Mutating a nanobody against a DUF1801 domain-containing protein

The target was a DUF1801 domain-containing protein from Oscillospiraceae, possibly a single domain of it: MKELSEVIYKVKTHPWVARFASEYRFPGWYIDTNGCYGCLLSKYWISVFVNDYDKTLDITVDTIGKSGYLDKNLELETAEDDAALAAIARRLMSQYAEKC

The starting binder was this nanobody, numbered sequentially along its chain: QVQLQESGGGLVQAGGSLRLSCAKSGRNINIYAMGWFRQAPGKEREFVAAIGWDDGSTNYADSVKGRFTILRDKGMNTAYLQMNSLEPEDTAVYYCAAIRPGYNPTISGSFWGQGTQVTVSS

Structure prediction before any mutation:
């Protein structure tokens, strides 16, 4: 089904996401075409993206539904800096997946 | 956390109209769209309509085209679903979703409201 994908515009990778990805090169993580830095963890998508409202990097864990859409958000966190965010990323990876 | 609250559901006779609202509150995040889904008893949740949050572009399921209109007010953080010419087949719980980019550029409906009941009597 194409209806939802037709209303979503693509964003370029924000410099803060690129900086984080270059500094914290987790195995299996990549920058996707939506400009998020993330990894597929079995049936979960963990990703880092910019929050323009708070001027932060946020990290999420979402379930993946039928046809590959993200279905339900399980985690939404942020941190004071990149090192703290990386610590959160490592914790979430340990919590949600053995294969990333 | 992000919270979505639907309102405006109720009982209406066939041919009637209802307007649903969905207010987004809590932590603000970047979203691509807001959308409406519905679930009738014993059926899977199905897409109804979505509106691009920045550009206002709309998309509708074939079953509701011409009868339903999705709108948004970015200042109020609210999406609306105007439902006209309602039919008994439109009876369902209607869920609002905030849509983020998905894995491998698919649409994500990761944040959901609790739903509002719409019942259309004949």
């Amino acid at each position: 089904m194409k209806e939802l994908s037709e209303v979503i515009y693509k964003v370029k990778t924000h410099p803060w996401v690129a900086r984080f990805a270059s500094e914290y090169r987790f195995p299996g993580w990549y920058i996707d075409t939506n400009g998020c830095y993330g990894c597929l963890l079995s049936k979960y998508w963990i990703s880092v993206f910019v929050n323009d409202y708070d001027k932060t990097l946020d990290i999420t864990v979402d379930t993946i539904g039928k046809s590959g859409y993200l279905d339900k958000n399980l985690e939404l966190e942020t941190a004071e800096d990149d090192a703290a965010l990386a610590a959160i990323a490592r914790r979430l990876m340990s919590q949600y997946a053995e294969k990333c | 956390q992000v919270q979505l609250q639907e309102s405006g559901g109720g009982l209406v006779q066939a041919g009637g109209s209802l307007r649903l609202s969905c207010a987004k509150s809590g932590r603000n995040i970047n979203i691509y769209a807001m959308g409406w889904f519905r679930q009738a008893p014993g059926k899977e949740r199905e897409f109804v309509a979505a509106i691009g949050w920045d550009d206002g572009s709309t998309n509708y399921a074939d079953s509701v085209k011409g009868r339903f209109t999705i709108l948004r007010d970015k200042g109020m953080n609210t999406a609306y679903l105007q439902m006209n010419s309602l039919e008994p087949e439109d009876t369902a719980v209607y869920y609002c979703a905030a849509i983020r980019p998905g894995y491998n550029p698919t649409i994500s409906g990761s944040f959901w409201g609790q739903g509002t009941q719409v019942t259309v009597s004949s």

Every structure and outcome here was predicted by computation, and none was measured.

Round 1 introduced Ser108Thr and Ser110Lys into CDR3, and the variant was predicted to bind less strongly than the starting design, which remained the incumbent. Ser108 had rested against target Leu70, while Ser110 had made a backbone-to-backbone hydrogen bond with target Asn73. The variant could not be placed reliably on the target. Larger side chains may have crowded this stretch, but neither mutation could be singled out.

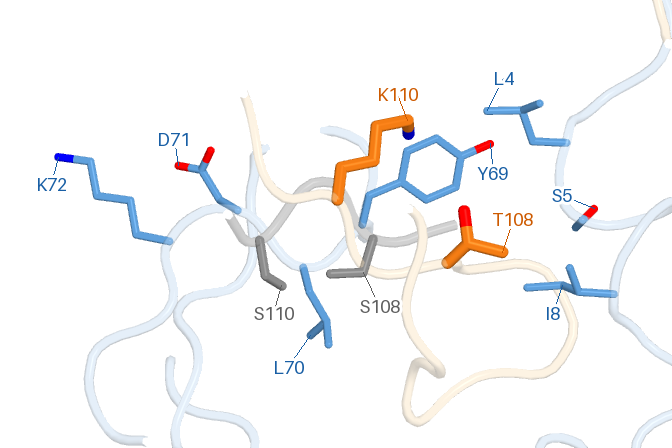
Ser108Thr and Ser110Lys near target Tyr69, Leu70 and Asp71, with old side chains in gray, new ones in orange and target residues in blue. Throughout, dashed lines are the polar contacts of just the one model drawn; the text follows the consensus of the predictions, so the two can differ.

Round 2 paired Ser57Asp in CDR2 with Phe111Tyr in CDR3, and predicted binding went down. Ser57 had only grazed target Val7, and Phe111 had leaned on target Asn73. No dependable binding mode emerged, so it was unclear whether the added charge or the added hydroxyl was responsible. Both were dropped.

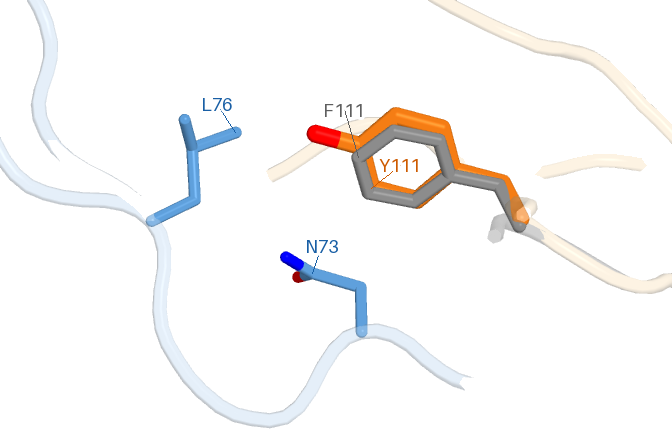
Phe111Tyr laid onto the earlier design's pose, with target Asn73 and Leu76.

Round 3 tested Tyr32Trp in CDR1, which seemed not to matter for predicted binding. The tyrosine had packed against target Ile8, Tyr9 and Val11. The tryptophan kept Tyr9 and Val11 but exchanged Ile8 for Asn34, suggesting that either aromatic ring could cover this largely nonpolar patch. With nothing gained, the incumbent kept its tyrosine.

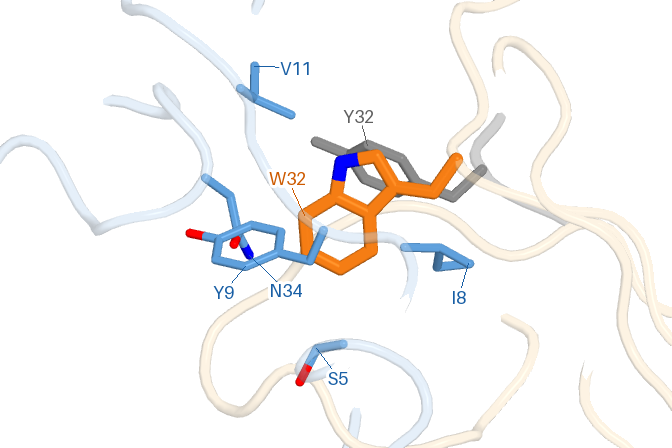
Tyr32Trp with target Ile8, Tyr9, Val11 and Asn34.

When round 4 applied Asp54Gly in CDR2 and Arg100Leu in CDR3, modelled contact with the target weakened. Binder Asp54 had no lasting partner, but Arg100 had formed a salt bridge with target Asp62. Leucine cannot make that pairing, which may explain why the variant's placement became uncertain, although a contribution from the glycine could not be excluded. Neither mutation was kept.

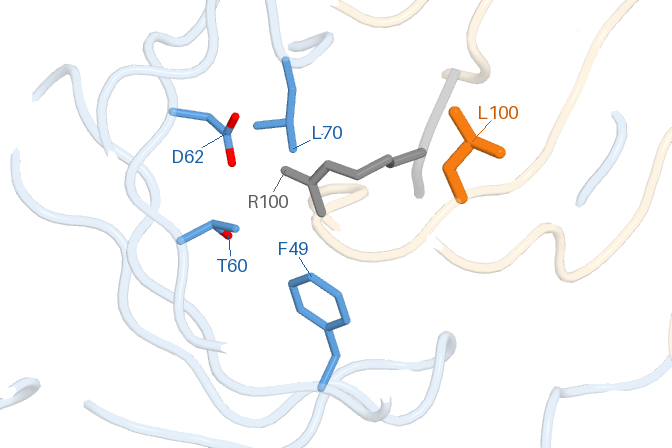
Arg100Leu with target Phe49, Thr60, Asp62 and Leu70.

The Asn30Gly variant of round 5 was expected to bind less strongly and was set aside. In CDR1, Asn30 had nestled against target Asp52, hydrogen bonding to both its side chain and its backbone. Glycine has no side chain to offer and also loosens a loop, and either effect could account for the lack of a well-defined complex.

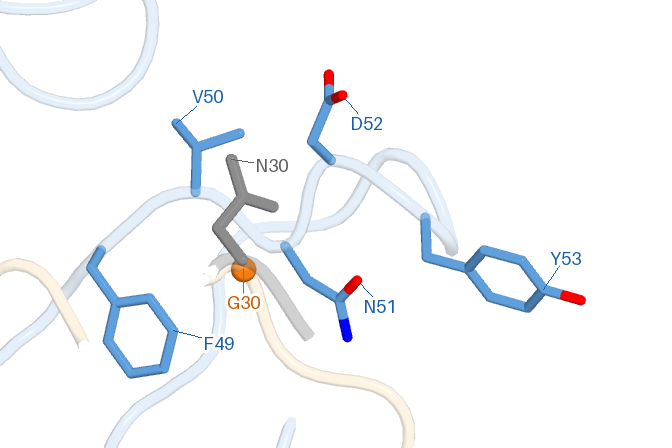
Asn30Gly with target Asn51, Asp52 and Tyr53.

Round 6 combined Arg27Ser and Asn30Ser in CDR1, and computed binding fell. Arg27 had formed salt bridges with target Asp54 and Asp58, hydrogen bonded to Thr56 and lain against Thr78. Serine is uncharged and probably too short to reproduce either those contacts or the hold of Asn30 on target Asp52. The variant found no convincing position, and the incumbent stood.

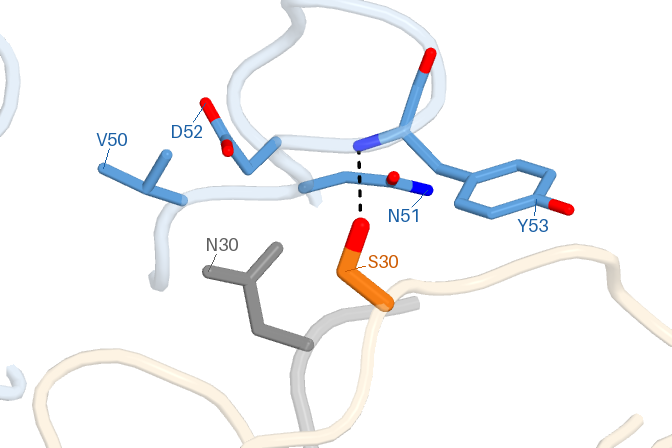
Asn30Ser with target Val50, Asn51, Asp52 and Tyr53.

Round 7 brought Pro101Asn and Gly102Lys to CDR3, a pair that appeared to hurt predicted binding. Both original residues had met target Asn34, the proline by packing and the glycine through a backbone hydrogen bond. Proline restricts a backbone and glycine permits unusual turns, so replacing both may have reshaped the loop. The modelled complex was unreliable, and the pair was discarded.

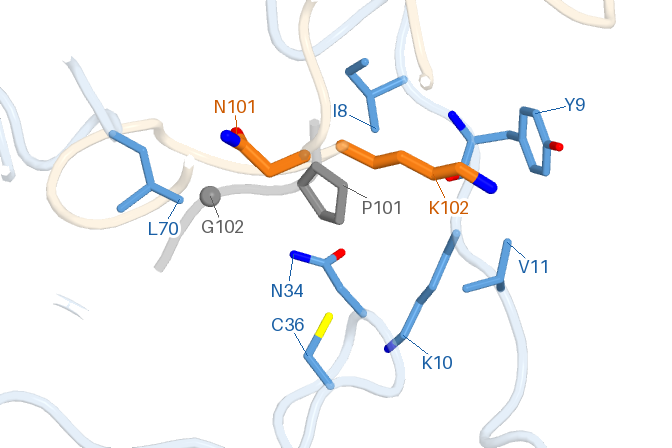
Pro101Asn and Gly102Lys laid onto the earlier design's pose, with target Ile8, Asn34, Cys36 and Leu70.

With Arg27Leu applied in round 8, the interaction was expected to weaken, and the incumbent stayed. Leucine offers a nonpolar surface but no charge for target Asp54 and Asp58, and no trustworthy pose was obtained. As a lone mutation, it gave more direct evidence than round 6 that this acidic site favored a positive partner.

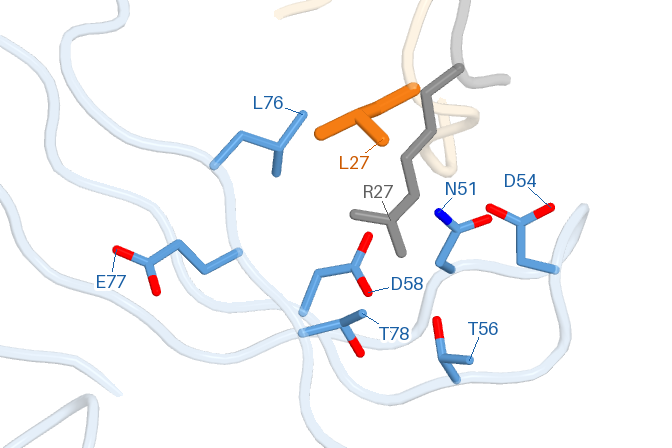
Arg27Leu with target Asp54, Thr56, Asp58 and Thr78.

Round 9 made Arg27Lys in CDR1 and Ile107Thr in CDR3, and this variant was predicted to bind far more strongly. It became the incumbent. Lysine preserved the salt bridges to target Asp54 and Asp58, packed against Leu76 and hydrogen bonded to Thr78. Ile107 had touched target Leu4, Ser5, Ile8 and Tyr69, whereas the threonine had no regular partner.

The nanobody also shifted. Binder Tyr32 left target Val11 for Leu4 and the backbone of Ser5, binder Ser57 reached target Lys2, and framework Phe47 lost target Met1 and Leu4. The gain may have come from this new seating, and it could not be divided between the mutations.

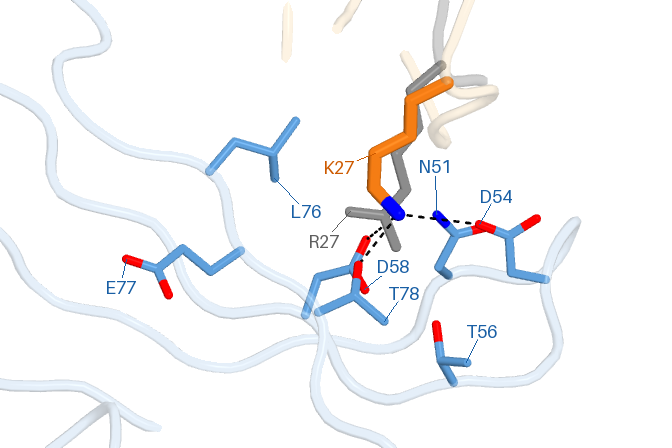
Arg27Lys with target Asp54, Asp58, Leu76 and Thr78.

Round 10 tried Asn59Asp in CDR2, and predicted binding dropped. The asparagine had only brushed target Leu4 and Glu6. The aspartate hydrogen bonded to the side chain and backbone of target Ser5, but it also put a negative charge close to Glu3. The pose moved, and binder Ser57 lost target Glu3 and Leu4. Repulsion plausibly outweighed the new bonds, and Asn59 was retained.

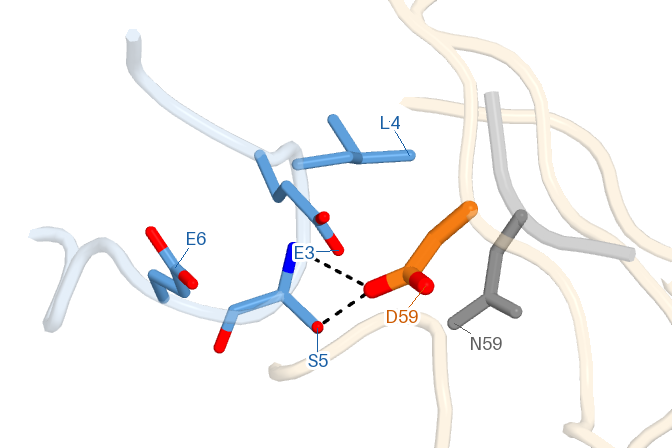
Asn59Asp with target Glu3, Leu4, Ser5 and Glu6.

Round 11 placed Gly102Trp and Tyr103Gln in CDR3, which seemed to harm predicted binding severely. In the incumbent, Gly102 paired backbone to backbone with target Leu70. Tyr103 hydrogen bonded to target Asp62 and the backbones of Lys72 and Asn73, while packing along Asp62 and Leu70 through Lys72. The variant had no credible pose and was rejected. A bulky ring replacing glycine could have disrupted the close backbone approach, though the tyrosine was lost at the same time.

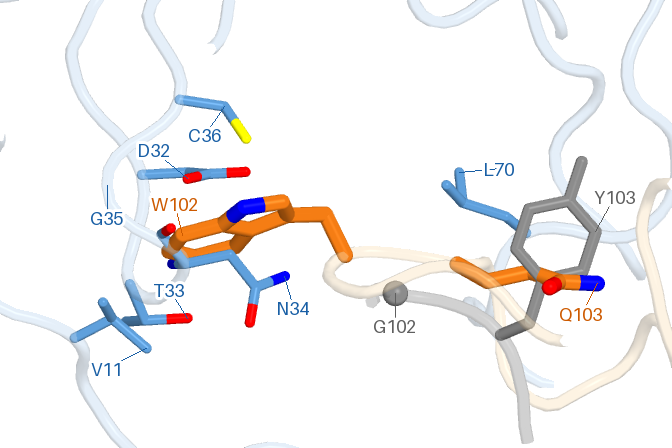
Gly102Trp and Tyr103Gln laid onto the earlier design's pose, with target Asp32, Asn34, Cys36 and Leu70.

When Asn28Thr in CDR1 and Pro101Tyr in CDR3 were applied in round 12, the modelled interaction weakened sharply. Asn28 had made a backbone hydrogen bond to target Asn51 and rested on Tyr53, and Pro101 had sat against target Asn34. The variant's position was too uncertain to reveal which mutation did the damage, and neither was carried forward.

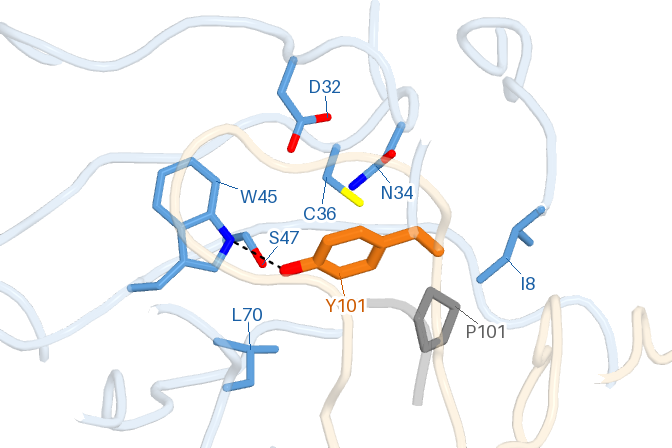
Pro101Tyr with target Ile8, Asn34, Trp45 and Leu70.

The round 13 variant, with Gly56Ala in CDR2 and Tyr103Asn in CDR3, was expected to bind about as strongly as the incumbent, which was kept. Gly56 had scarcely reached target Met1, and the alanine held no consistent contact. Asn103 gave up the tyrosine's bond to target Asp62 but packed on Leu70 and hydrogen bonded to the backbones of Leu70 and Asp71. Other contacts were traded, with binder Ile29 gaining target Leu76 and binder Lys27 losing its bond to target Thr78. A ring at position 103 thus appeared dispensable, casting more suspicion on Gly102Trp in round 11.

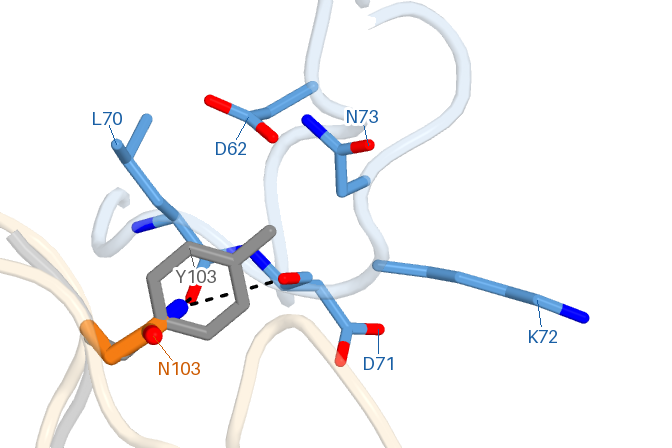
Tyr103Asn with target Asp62, Leu70, Asp71, Lys72 and Asn73.

Round 14 joined Pro101Tyr with Ser110Tyr in CDR3, and computed binding went down steeply. Pro101 had packed against target Asn34, while Ser110 now made only glancing contact with Asn73. No stable arrangement was predicted, and the incumbent was unchanged. The tyrosine at 101 was shared with round 12, making it a suspect, but it was never tested alone.

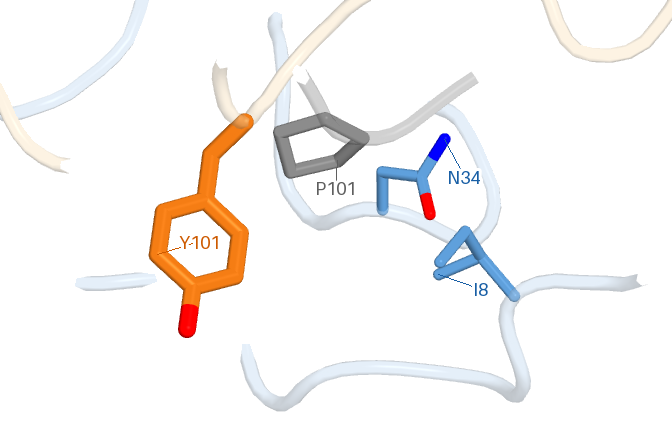
Pro101Tyr laid onto the earlier design's pose, with target Ile8 and Asn34.

Round 15 introduced Asn28Arg in CDR1 and Asp54Arg in CDR2, which appeared to help predicted binding greatly. Both entered the incumbent. Arg28 kept the backbone hydrogen bond to target Asn51 and the packing against Tyr53. Binder Asp54 had lacked a steady partner, whereas Arg54 hydrogen bonded to target Tyr9. Binder Arg100 lost its contact with target Thr60. These modest changes did not fully explain so large a gain. Extra positive charge may have suited a binding site rich in acidic residues, but neither mutation could be credited alone.

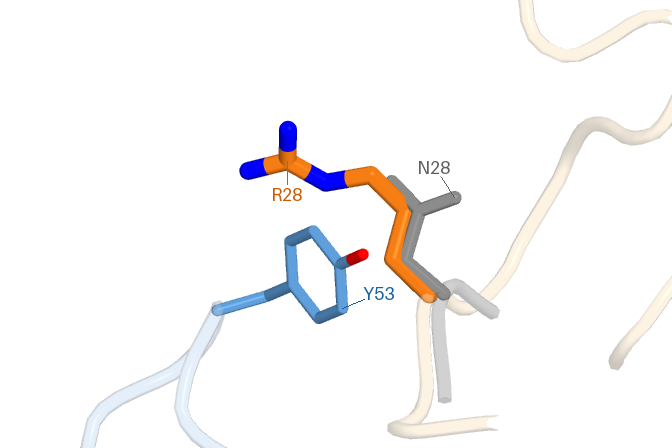
Asn28Arg with target Tyr53.

With Asn30Arg applied in round 16, contact with the target was predicted to weaken. The arginine abandoned the asparagine's bonds to target Asp52 for a salt bridge with Asp58, hydrogen bonds to Ser47 and Thr60, and packing against Phe49 and Thr60. However, the nanobody shifted, and binder Tyr32 and Ser57 both lost target Leu4, while binder Thr58 lost its backbone pairing with target Lys2. Attractive local contacts apparently came at the expense of the overall fit, so Asn30 stayed.

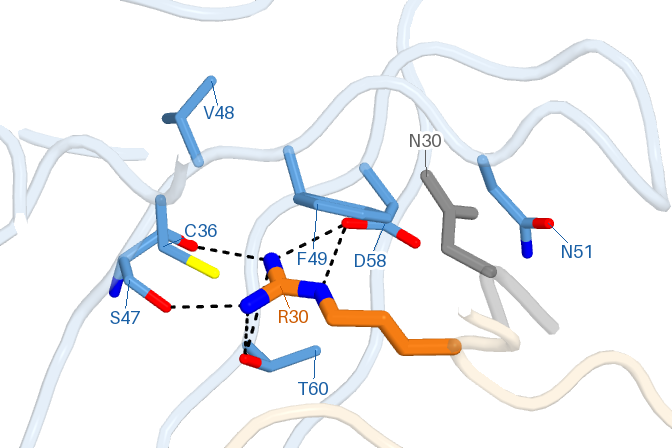
Asn30Arg, with the old binder laid onto the new pose, beside target Ser47, Phe49, Asp58 and Thr60.

Round 17 changed CDR3 with Arg100Val and Pro101Thr, and the variant was predicted to bind much less strongly. In the incumbent, Arg100 lay against target Phe49 and Pro101 against Asn34. Both replacements branch close to the backbone and could have altered the loop's shape. The complex could not be modelled with confidence, and the pair was dropped.

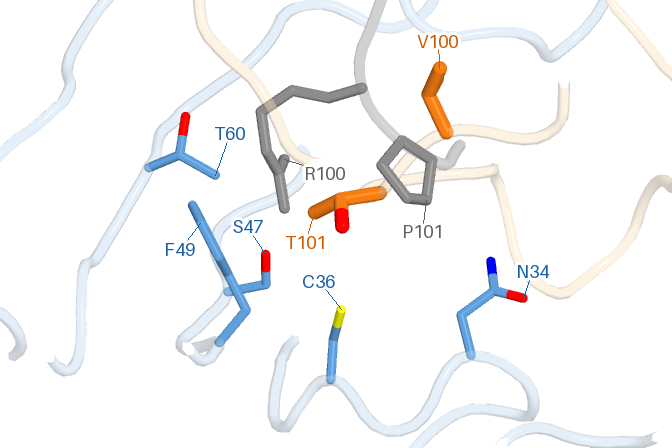
Arg100Val and Pro101Thr with target Asn34, Cys36, Phe49 and Thr60.

Round 18 tested Arg100Val alone, and predicted binding again fell steeply, leaving the incumbent in place. The pose was once more unresolved, so this mutation was sufficient to reproduce the previous result. Although Arg100 no longer showed its original salt bridge, valine could not substitute for it against target Phe49. Together with the leucine variant of round 4, this suggested that arginine's reach, its charge or both mattered more than nonpolar character.

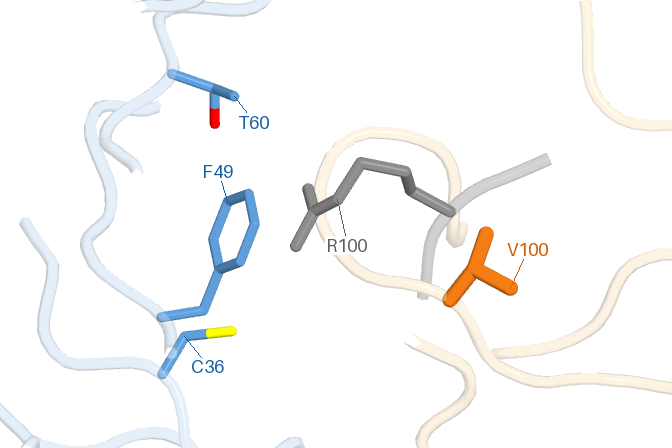
Arg100Val with target Cys36, Phe49 and Thr60.

Round 19 made Pro105Ile in CDR3, which seemed to help predicted binding and gave a new incumbent. The proline had packed against target Leu4. Isoleucine kept that contact, added packing on Glu6 and formed a backbone-to-backbone hydrogen bond with it. Proline lacks a backbone NH, so replacing it may have enabled this pairing. Binder Tyr32 gained target Val7 and Ile8, and binder Pro101 gained Ile8. The losses, apparently outweighed, included Tyr32 against target Tyr9 and the bond from binder Tyr103 to the backbone of target Lys72.

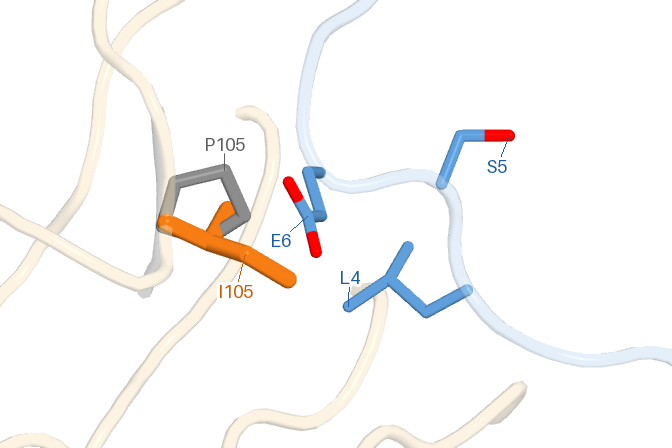
Pro105Ile with target Leu4, Ser5 and Glu6.

The best design overall carried Arg27Lys, Asn28Arg, Asp54Arg, Pro105Ile and Ile107Thr. Its interface was modelled with confidence, and it was predicted to bind far better than the starting nanobody. Its sequence was: QVQLQESGGGLVQAGGSLRLSCAKSGKRINIYAMGWFRQAPGKEREFVAAIGWRDGSTNYADSVKGRFTILRDKGMNTAYLQMNSLEPEDTAVYYCAAIRPGYNITTSGSFWGQGTQVTVSS

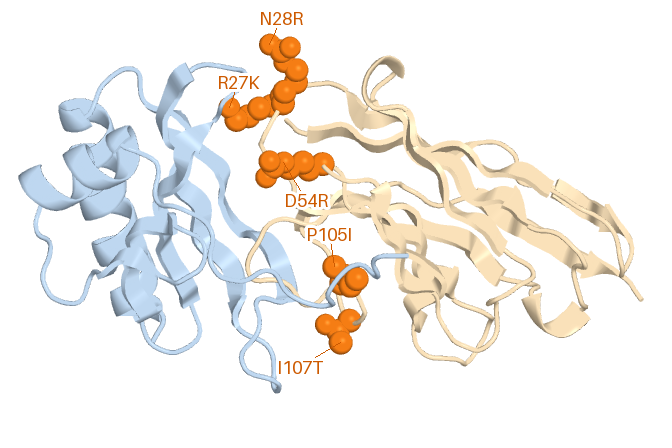
The whole final complex, with the target in pale blue, the binder in pale orange and side chains that differ from the start as orange spheres.

For this target, the predictions favored a CDR1 that complemented the acidic patch. That meant a positive side chain at binder position 27 for target Asp54 and Asp58, and asparagine at 30 for target Asp52. Arginines at binder positions 28 and 54 were favored as a pair. The target's N-terminal stretch, from Leu4 to Ile8, was best served by an aromatic residue at binder position 32, a nonpolar residue able to pair its backbone at 105, and backbone bonding from binder Thr58 to target Leu4.

In CDR3, the predictions favored arginine at 100 against target Phe49, with Pro101 beside target Ile8 and Asn34, and Gly102 against the backbone of target Leu70. The evidence for the proline and glycine came only from paired mutations. Position 103 accommodated tyrosine or asparagine, each hydrogen bonding to the target backbone between Leu70 and Asn73, while binder Ser108 and Phe111 met target Asp71, Asn73 and Leu76.

The predictions argued against removing the charge at binder position 27, replacing Asn30, putting a branched nonpolar residue at 100 or bringing an acid at 59 near target Glu3. Bulky residues at 101 and 102 also looked risky. New hydrogen bonds or salt bridges were no guarantee of better predicted binding when the rest of the interface had to move to accommodate them.